Shaping a minibinder against a Halobacillus DUF6438 protein

The target was a DUF6438 domain-containing protein from Halobacillus, possibly just one domain of it. Its site spanned a loop, the adjoining strand and a helical patch near the C-terminus.

The target sequence: MFKTLTLERTACEGESPVYKVNISSDGDVDWEGREHVRMDGHHTWTLDEEEVQQLNELIEDFNYMSYQYIQGDRQSDSAHPYCKTSVQNEKGCYREINHYLGDTLQIGRDLEVFEEKVEEIAGTRAYIGNLNPS

The starting binder, 68 residues in three helices: SRLINEWVRERNRDVARARRAGLPVAEVAAELRVLYEALVRRLRRGGASEDDLEFLRGMHEIHLRRLQ

Modelled complex:
């Protein structure tokens, strides 16, 4: 059972969304929108128990606490952001993964799917929004 | 827009409070609709884009779903 789950998308030279979310096991979500998001600033909402259970299952099925991330391309520059996640579980274990999205070797593709599922379950896509609807 | 941002923040808190207090879903939904329609009228008078109005509709639908 997770106690706290966080996801942050960091700034870069591009136009990707910049924000942070903190999700508690009570279902409380704290959103901070920073750049390239529809809803800037601080917002909160509450997930239902089914959504919290889906996050627990996602973390367990992904084996997040033991997942081995090996970054293949370490050429860091400001053109690409990180997606940073962390989990604190009820047993007191803590893990964080700093996923560099400029990696050209496609290492961490399953990690990207995990990150996107967190966003989908937590409801962050609505706060990111469609910034170029035409 | 600052107006839409503030509205979303307030409605998020309203939904969370209603769920924690176990308020009747139908009554809360009716109140949310009144508030949503009032903001739509205000935005239309102010010349809001269709994009803003579509975003607001999407948020209203999310609030109703989370109320359940």

All structures and outcomes here were computed, and none was confirmed by experiment.

At the outset, the binder's first helix laid N5, V8, R9, N12 and R19 along the target's M39 to D48 stretch and nearby Y127. From the third helix, D52 and F55 met target R38, M59 met target Y127, and R66 paired with target E51. A script chose replacements, always in the binder, and each trial was compared with the best design so far, the reference.

Trial 1, N5H+A16L+R66K, was predicted to be very harmful. The variant could not be placed reliably on the target. N5 had hydrogen-bonded to the target's D40 and H43, and a bulkier histidine may not reproduce that amide geometry, though the other replacements could equally be responsible.

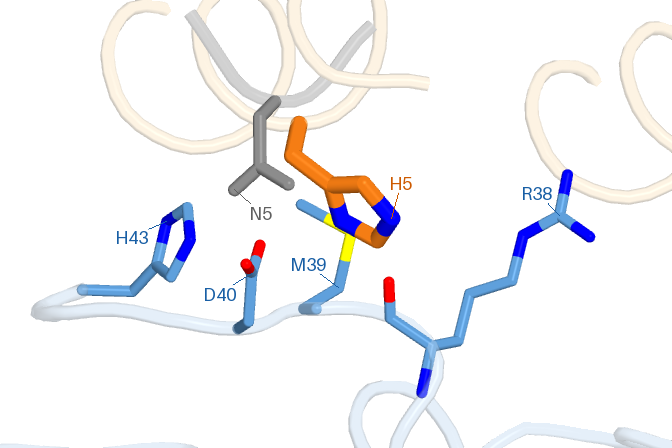
N5H overlaid on the earlier pose near target M39, D40 and H43, with the old side chain gray, the new one orange and target residues blue. Each close-up shows one of several predicted models, with close polar atoms joined by dashes; only those that persist from model to model count as bonds in the text.

In trial 2, N12E+A26E was predicted to be beneficial, and it became the reference. Like the asparagine, E12 hydrogen-bonded to the target's Y127 and T44 backbone, but it also bonded to H43, as did binder R9. Binder V8 traded target Y127 for H43, and R66 lost its salt bridge. E26 made no lasting contact, so the longer reach of E12 is the likelier explanation, although it was not tested alone.

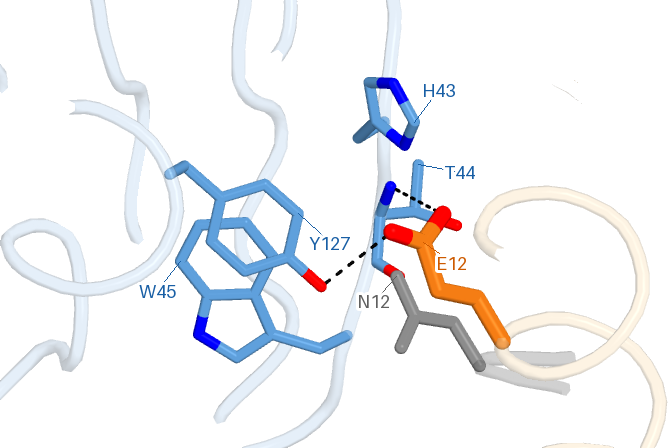
N12E among target H43, T44, W45 and Y127.

Trial 3 brought R9Y+E12Y+R66M, predicted to be strongly deleterious. No dependable complex emerged. R9 and E12 had shared the target's H43, while R66 now lay on target W45 and hydrogen-bonded to Y127. Rigid rings and a methionine probably could not sustain this polar network.

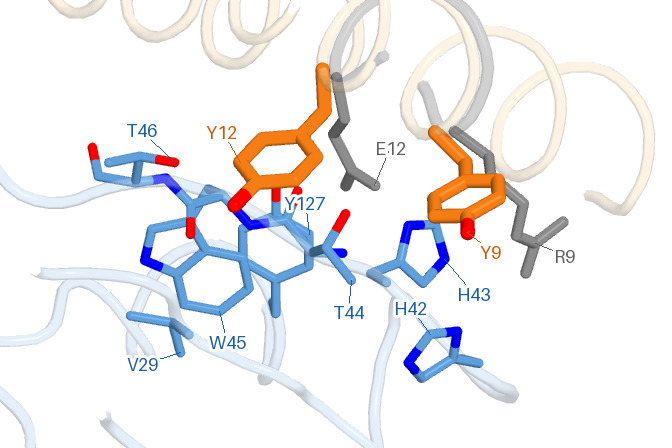
E12Y and R9Y overlaid on the earlier pose near target H42, H43, T44 and Y127.

For trial 4, D52E+F55L+R65K, the prediction was harmful. E52 kept its charge but lost the salt bridge to target R38. L55 still touched the target's R38 and M39, yet fell short of L131, which the larger ring had covered. Position 65 remained peripheral. New contacts with target A126 and P133 apparently did not compensate.

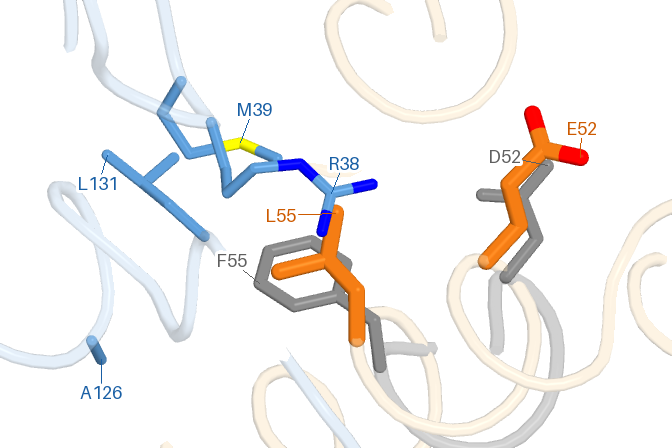
F55L and D52E beside target R38, M39 and L131.

R19V+M59I, in trial 5, was predicted to be highly deleterious. R19 had only grazed the target, and valine made no lasting contact. I59 retained target Y127 and added A126, but elsewhere binder D51 lost its salt bridge to target R38 and R66 its hydrogen bond to Y127. The branched isoleucine may have shifted the third helix.

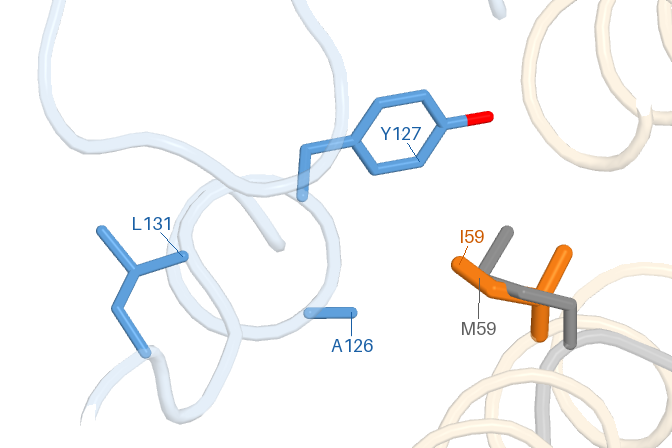
M59I beside target A126, Y127 and L131.

Trial 6 combined I4V+R9M+R66D and was predicted to be very harmful. The binder's position became uncertain. I4 had been marginal, so suspicion falls on the arginines: methionine cannot supply R9's hydrogen bonds to the target's H43 and H42 backbone, and D66 would put a short acid near target E51.

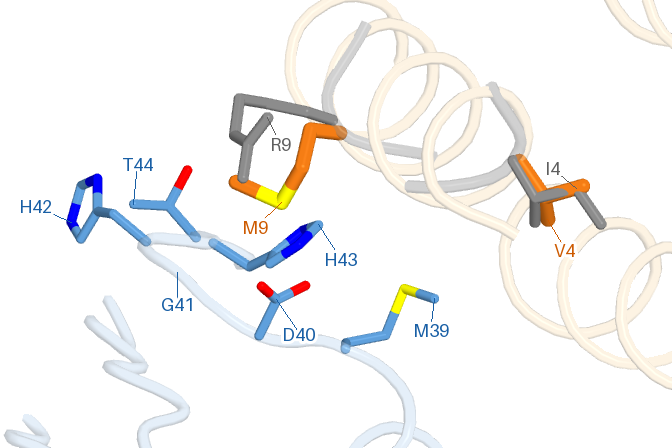
R9M and I4V overlaid on the earlier pose near target M39, H42 and H43.

With D51S+D52E+R66K, trial 7 was predicted to be severely deleterious. Both binder aspartates had paired with target R38, whereas S51 fell out of contact and E52 only brushed it. K66 formed a salt bridge with target E51 in place of arginine's contacts with W45 and Y127. Keeping a charge, it seems, did not keep its function.

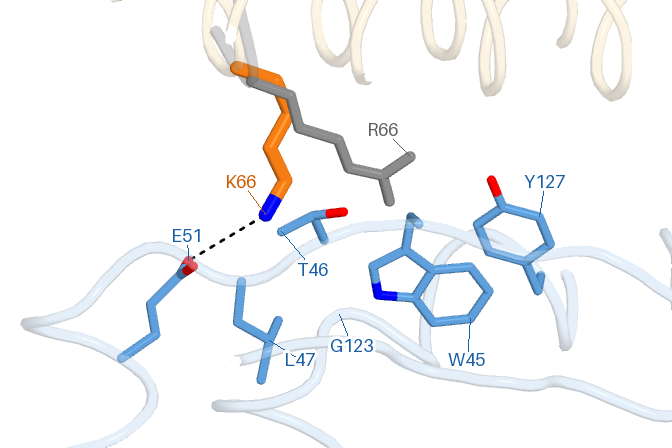
R66K near target W45, E51 and Y127.

In trial 8, E12H+M59L was predicted to be very harmful. No trustworthy arrangement was found. Glutamate had linked the target's H43, T44 and Y127, something a histidine ring may be poorly shaped to do. Leucine also changed the side chain resting on target Y127, so the cause stayed ambiguous.

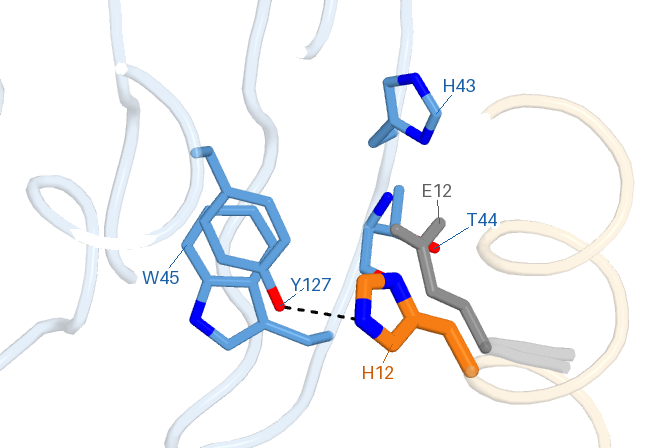
E12H among target H43, T44 and Y127.

Trial 9 tried E12D+A16R+P24D, which was predicted to be deleterious. The shorter D12 held target Y127 but let go of H43 and T44, and binder R9 lost its hydrogen bond to H43. R16 gained a salt bridge to target D28, where alanine had made no lasting contact, and position 24 stayed clear. This suggests that length mattered at position 12, beyond charge.

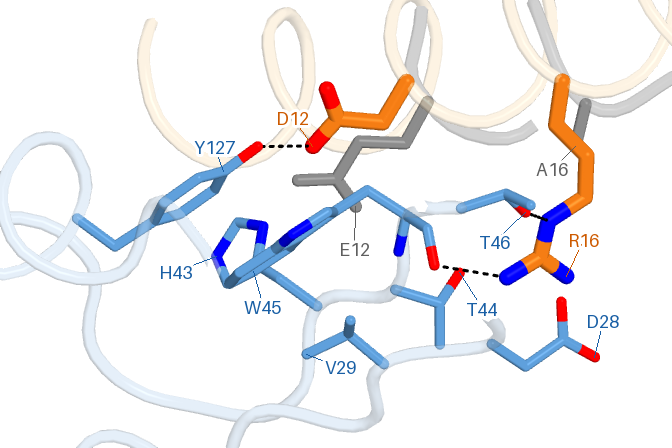
E12D and A16R near target D28, H43, T44 and Y127.

The pair in trial 10, I4V+R66Y, was predicted to be strongly harmful. It left no credible binding geometry. With I4 only skimming target M39, the more plausible cause is that a stiff tyrosine could not copy arginine's fit against the target's W45 and Y127.

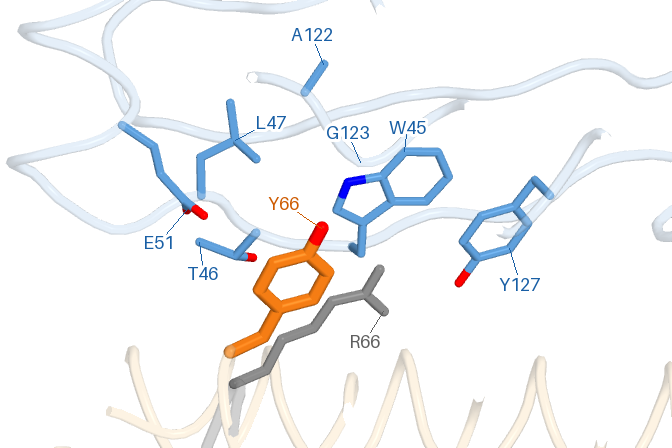
R66Y near target W45, E51 and Y127.

Trial 11, N5T+E50D+D51E, was predicted to be highly deleterious. N5 had rested on target M39 and hydrogen-bonded to D40 and H43, all of which the shorter threonine merely brushed. The lengthened acid at binder position 51 lost its salt bridge to target R38, and position 50 remained out of contact. Either loss could have mattered.

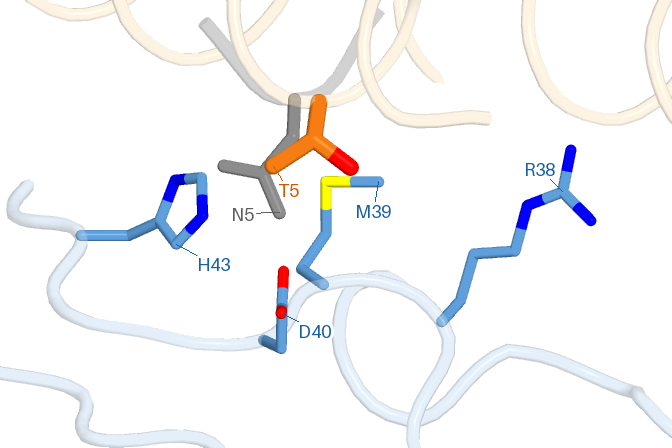
N5T beside target R38, M39, D40 and H43.

Then came R9N+M59E in trial 12, predicted to be very harmful. The model could not settle on a complex. Asparagine probably lacked arginine's reach to the target's H42 backbone and H43, while glutamate put a charge where methionine had offered target Y127 a nonpolar surface.

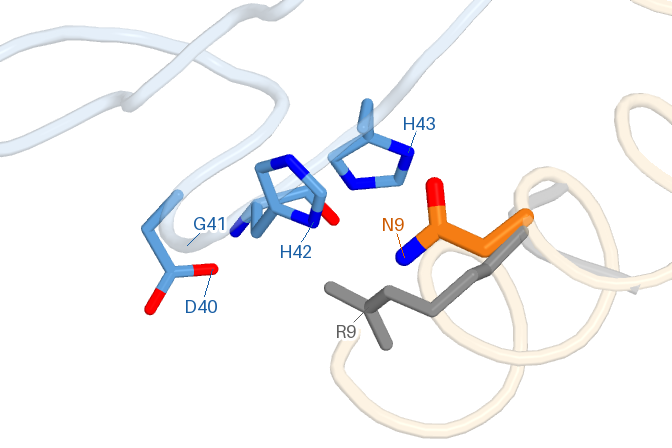
R9N overlaid on the earlier pose near target G41, H42 and H43.

Trial 13 introduced A16R+L23S+H60L, which was predicted to be helpful and became the reference. R16 hydrogen-bonded to target T44, giving a previously idle position a partner, and binder V8 and R66 settled against target Y127. Positions 23 and 60 made no lasting contact but could have acted through the binder's fold. Arginine had also appeared in trial 9, alongside D12, so any benefit from it may depend on its neighbours.

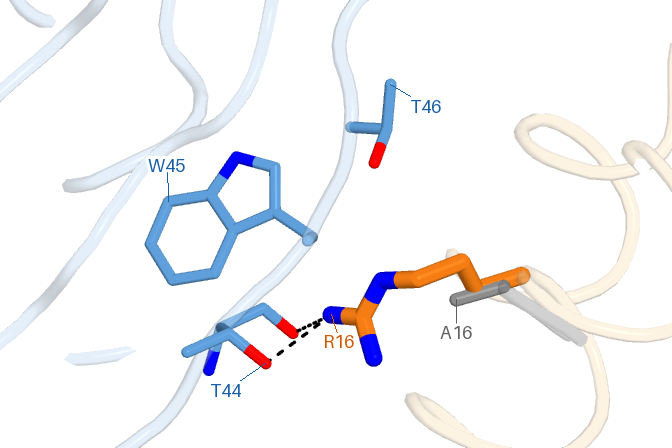
A16R beside target T44, W45 and T46.

In trial 14, R16W+F55N was predicted to be strongly deleterious. The binder had no reliable placement. Tryptophan replaced the flexible hydrogen-bonding partner of target T44, and asparagine removed the ring covering the target's R38, M39 and L131. A small polar group would be expected to suit that largely nonpolar patch poorly.

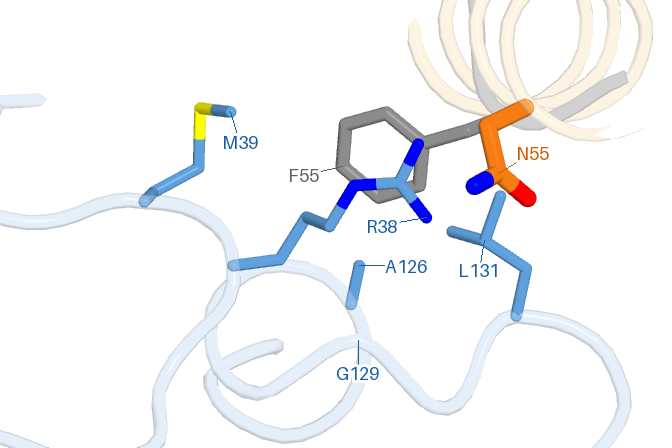
F55N overlaid on the earlier pose near target R38, M39 and L131.

Trial 15, I4A+R16E+I62V, was predicted to be very harmful. E16 hydrogen-bonded to target T46 instead of T44, while the trimmed positions 4 and 62 remained marginal. Binder E12 no longer nestled against target T44, and D51 lost target R38, although the third helix gained contact with A126 and G129. An acid one turn from E12 may have disturbed the fit.

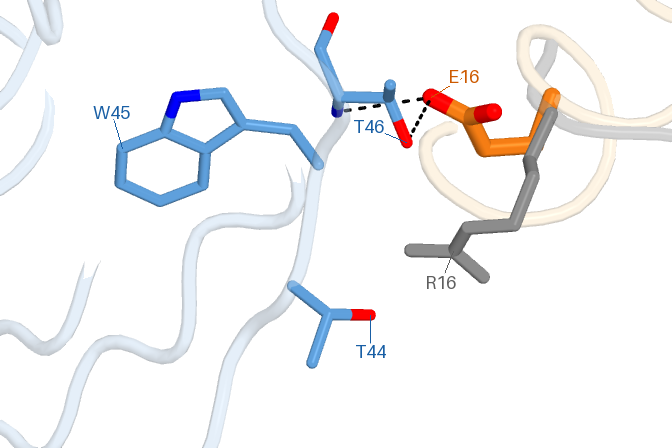
R16E beside target T44, W45 and T46.

For E12L+M59V in trial 16, the prediction was severely deleterious. No convincing complex formed. A leucine side chain cannot make glutamate's hydrogen bonds to the target's H43, T44 and Y127, and valine offers Y127 less reach than methionine.

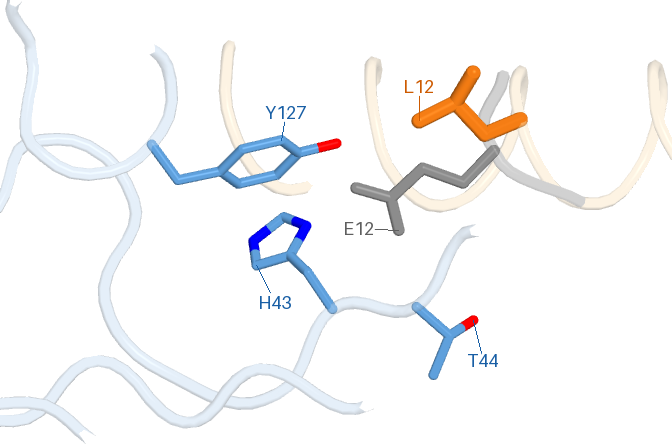
E12L overlaid on the earlier pose near target H43, T44 and Y127.

Trial 17 made V8A+D52S+I62M, predicted to be highly harmful. Valine had sat among the target's M39, H43 and Y127, which alanine could scarcely reach, and S52 gave up the salt bridge to target R38. M62 moved onto target A126 and Y127 while binder R66 lost its hold on Y127, perhaps through crowding.

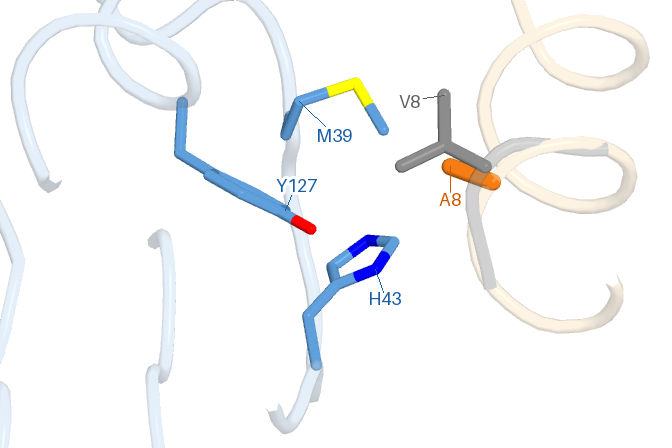
V8A among target M39, H43 and Y127.

E12Y+R19Y+R66H, in trial 18, was predicted to be very deleterious. The docking was again unreliable. Rings replaced E12, the R19 that now bonded to the target's T46 backbone, and the R66 on target W45 and Y127. Long, flexible polar side chains probably suited these places better.

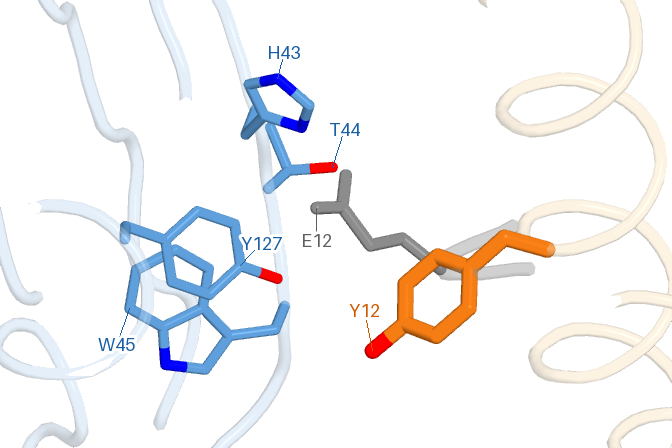
E12Y overlaid on the earlier pose near target H43, T44 and Y127.

Trial 19 tested I4F+I62L and was predicted to be strongly harmful. F4 still only skimmed target M39, and binder N5 gained contact with target H43. Unlike the marginal isoleucine, L62 leaned on target Y127, and binder R66 no longer did. This echoes trial 17, but such modest changes do not fully explain so large an effect.

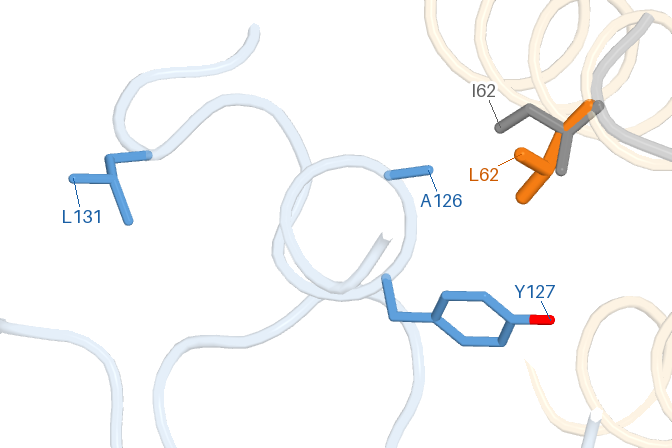
I62L near target A126, Y127 and L131.

The best design was therefore that of trial 13, carrying N12E+A26E and A16R+L23S+H60L. It was predicted to be far better than the start, with a confidently modelled interface.

Its sequence: SRLINEWVRERERDVRRARRAGSPVEEVAAELRVLYEALVRRLRRGGASEDDLEFLRGMLEIHLRRLQ

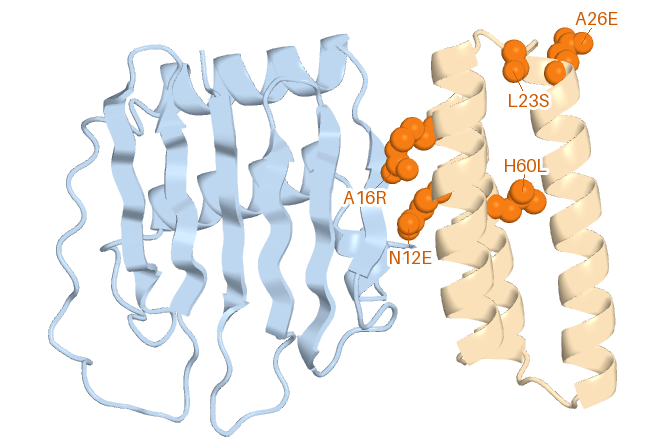
The final complex, with the target pale blue, the binder pale orange and side chains that differ from the start as orange spheres.

So what did this target want? Replacements always came in groups, so each preference is an inference. On the binder's first helix, the predictions favored polar side chains of the right length: asparagine at 5 for target D40 and H43, arginine at 9 for H42 and H43, and glutamate at 12 to join H43, T44 and Y127. Arginines at 16 and 19 continued along the target's strand to T44 and T46, while valine at 8 filled the space between its M39, H43 and Y127.

On the third helix, they favored aspartates at 51 and 52 for target R38, phenylalanine at 55 over its M39 and L131, methionine at 59 against its Y127, and arginine at 66 across its W45 and Y127. They argued against rings or nonpolar groups at the hydrogen-bonding positions, smaller side chains at 8 and 55, and crowding target Y127 from position 62. Even swaps that kept the charge, such as glutamate for aspartate or lysine for arginine, were best avoided at these contacts.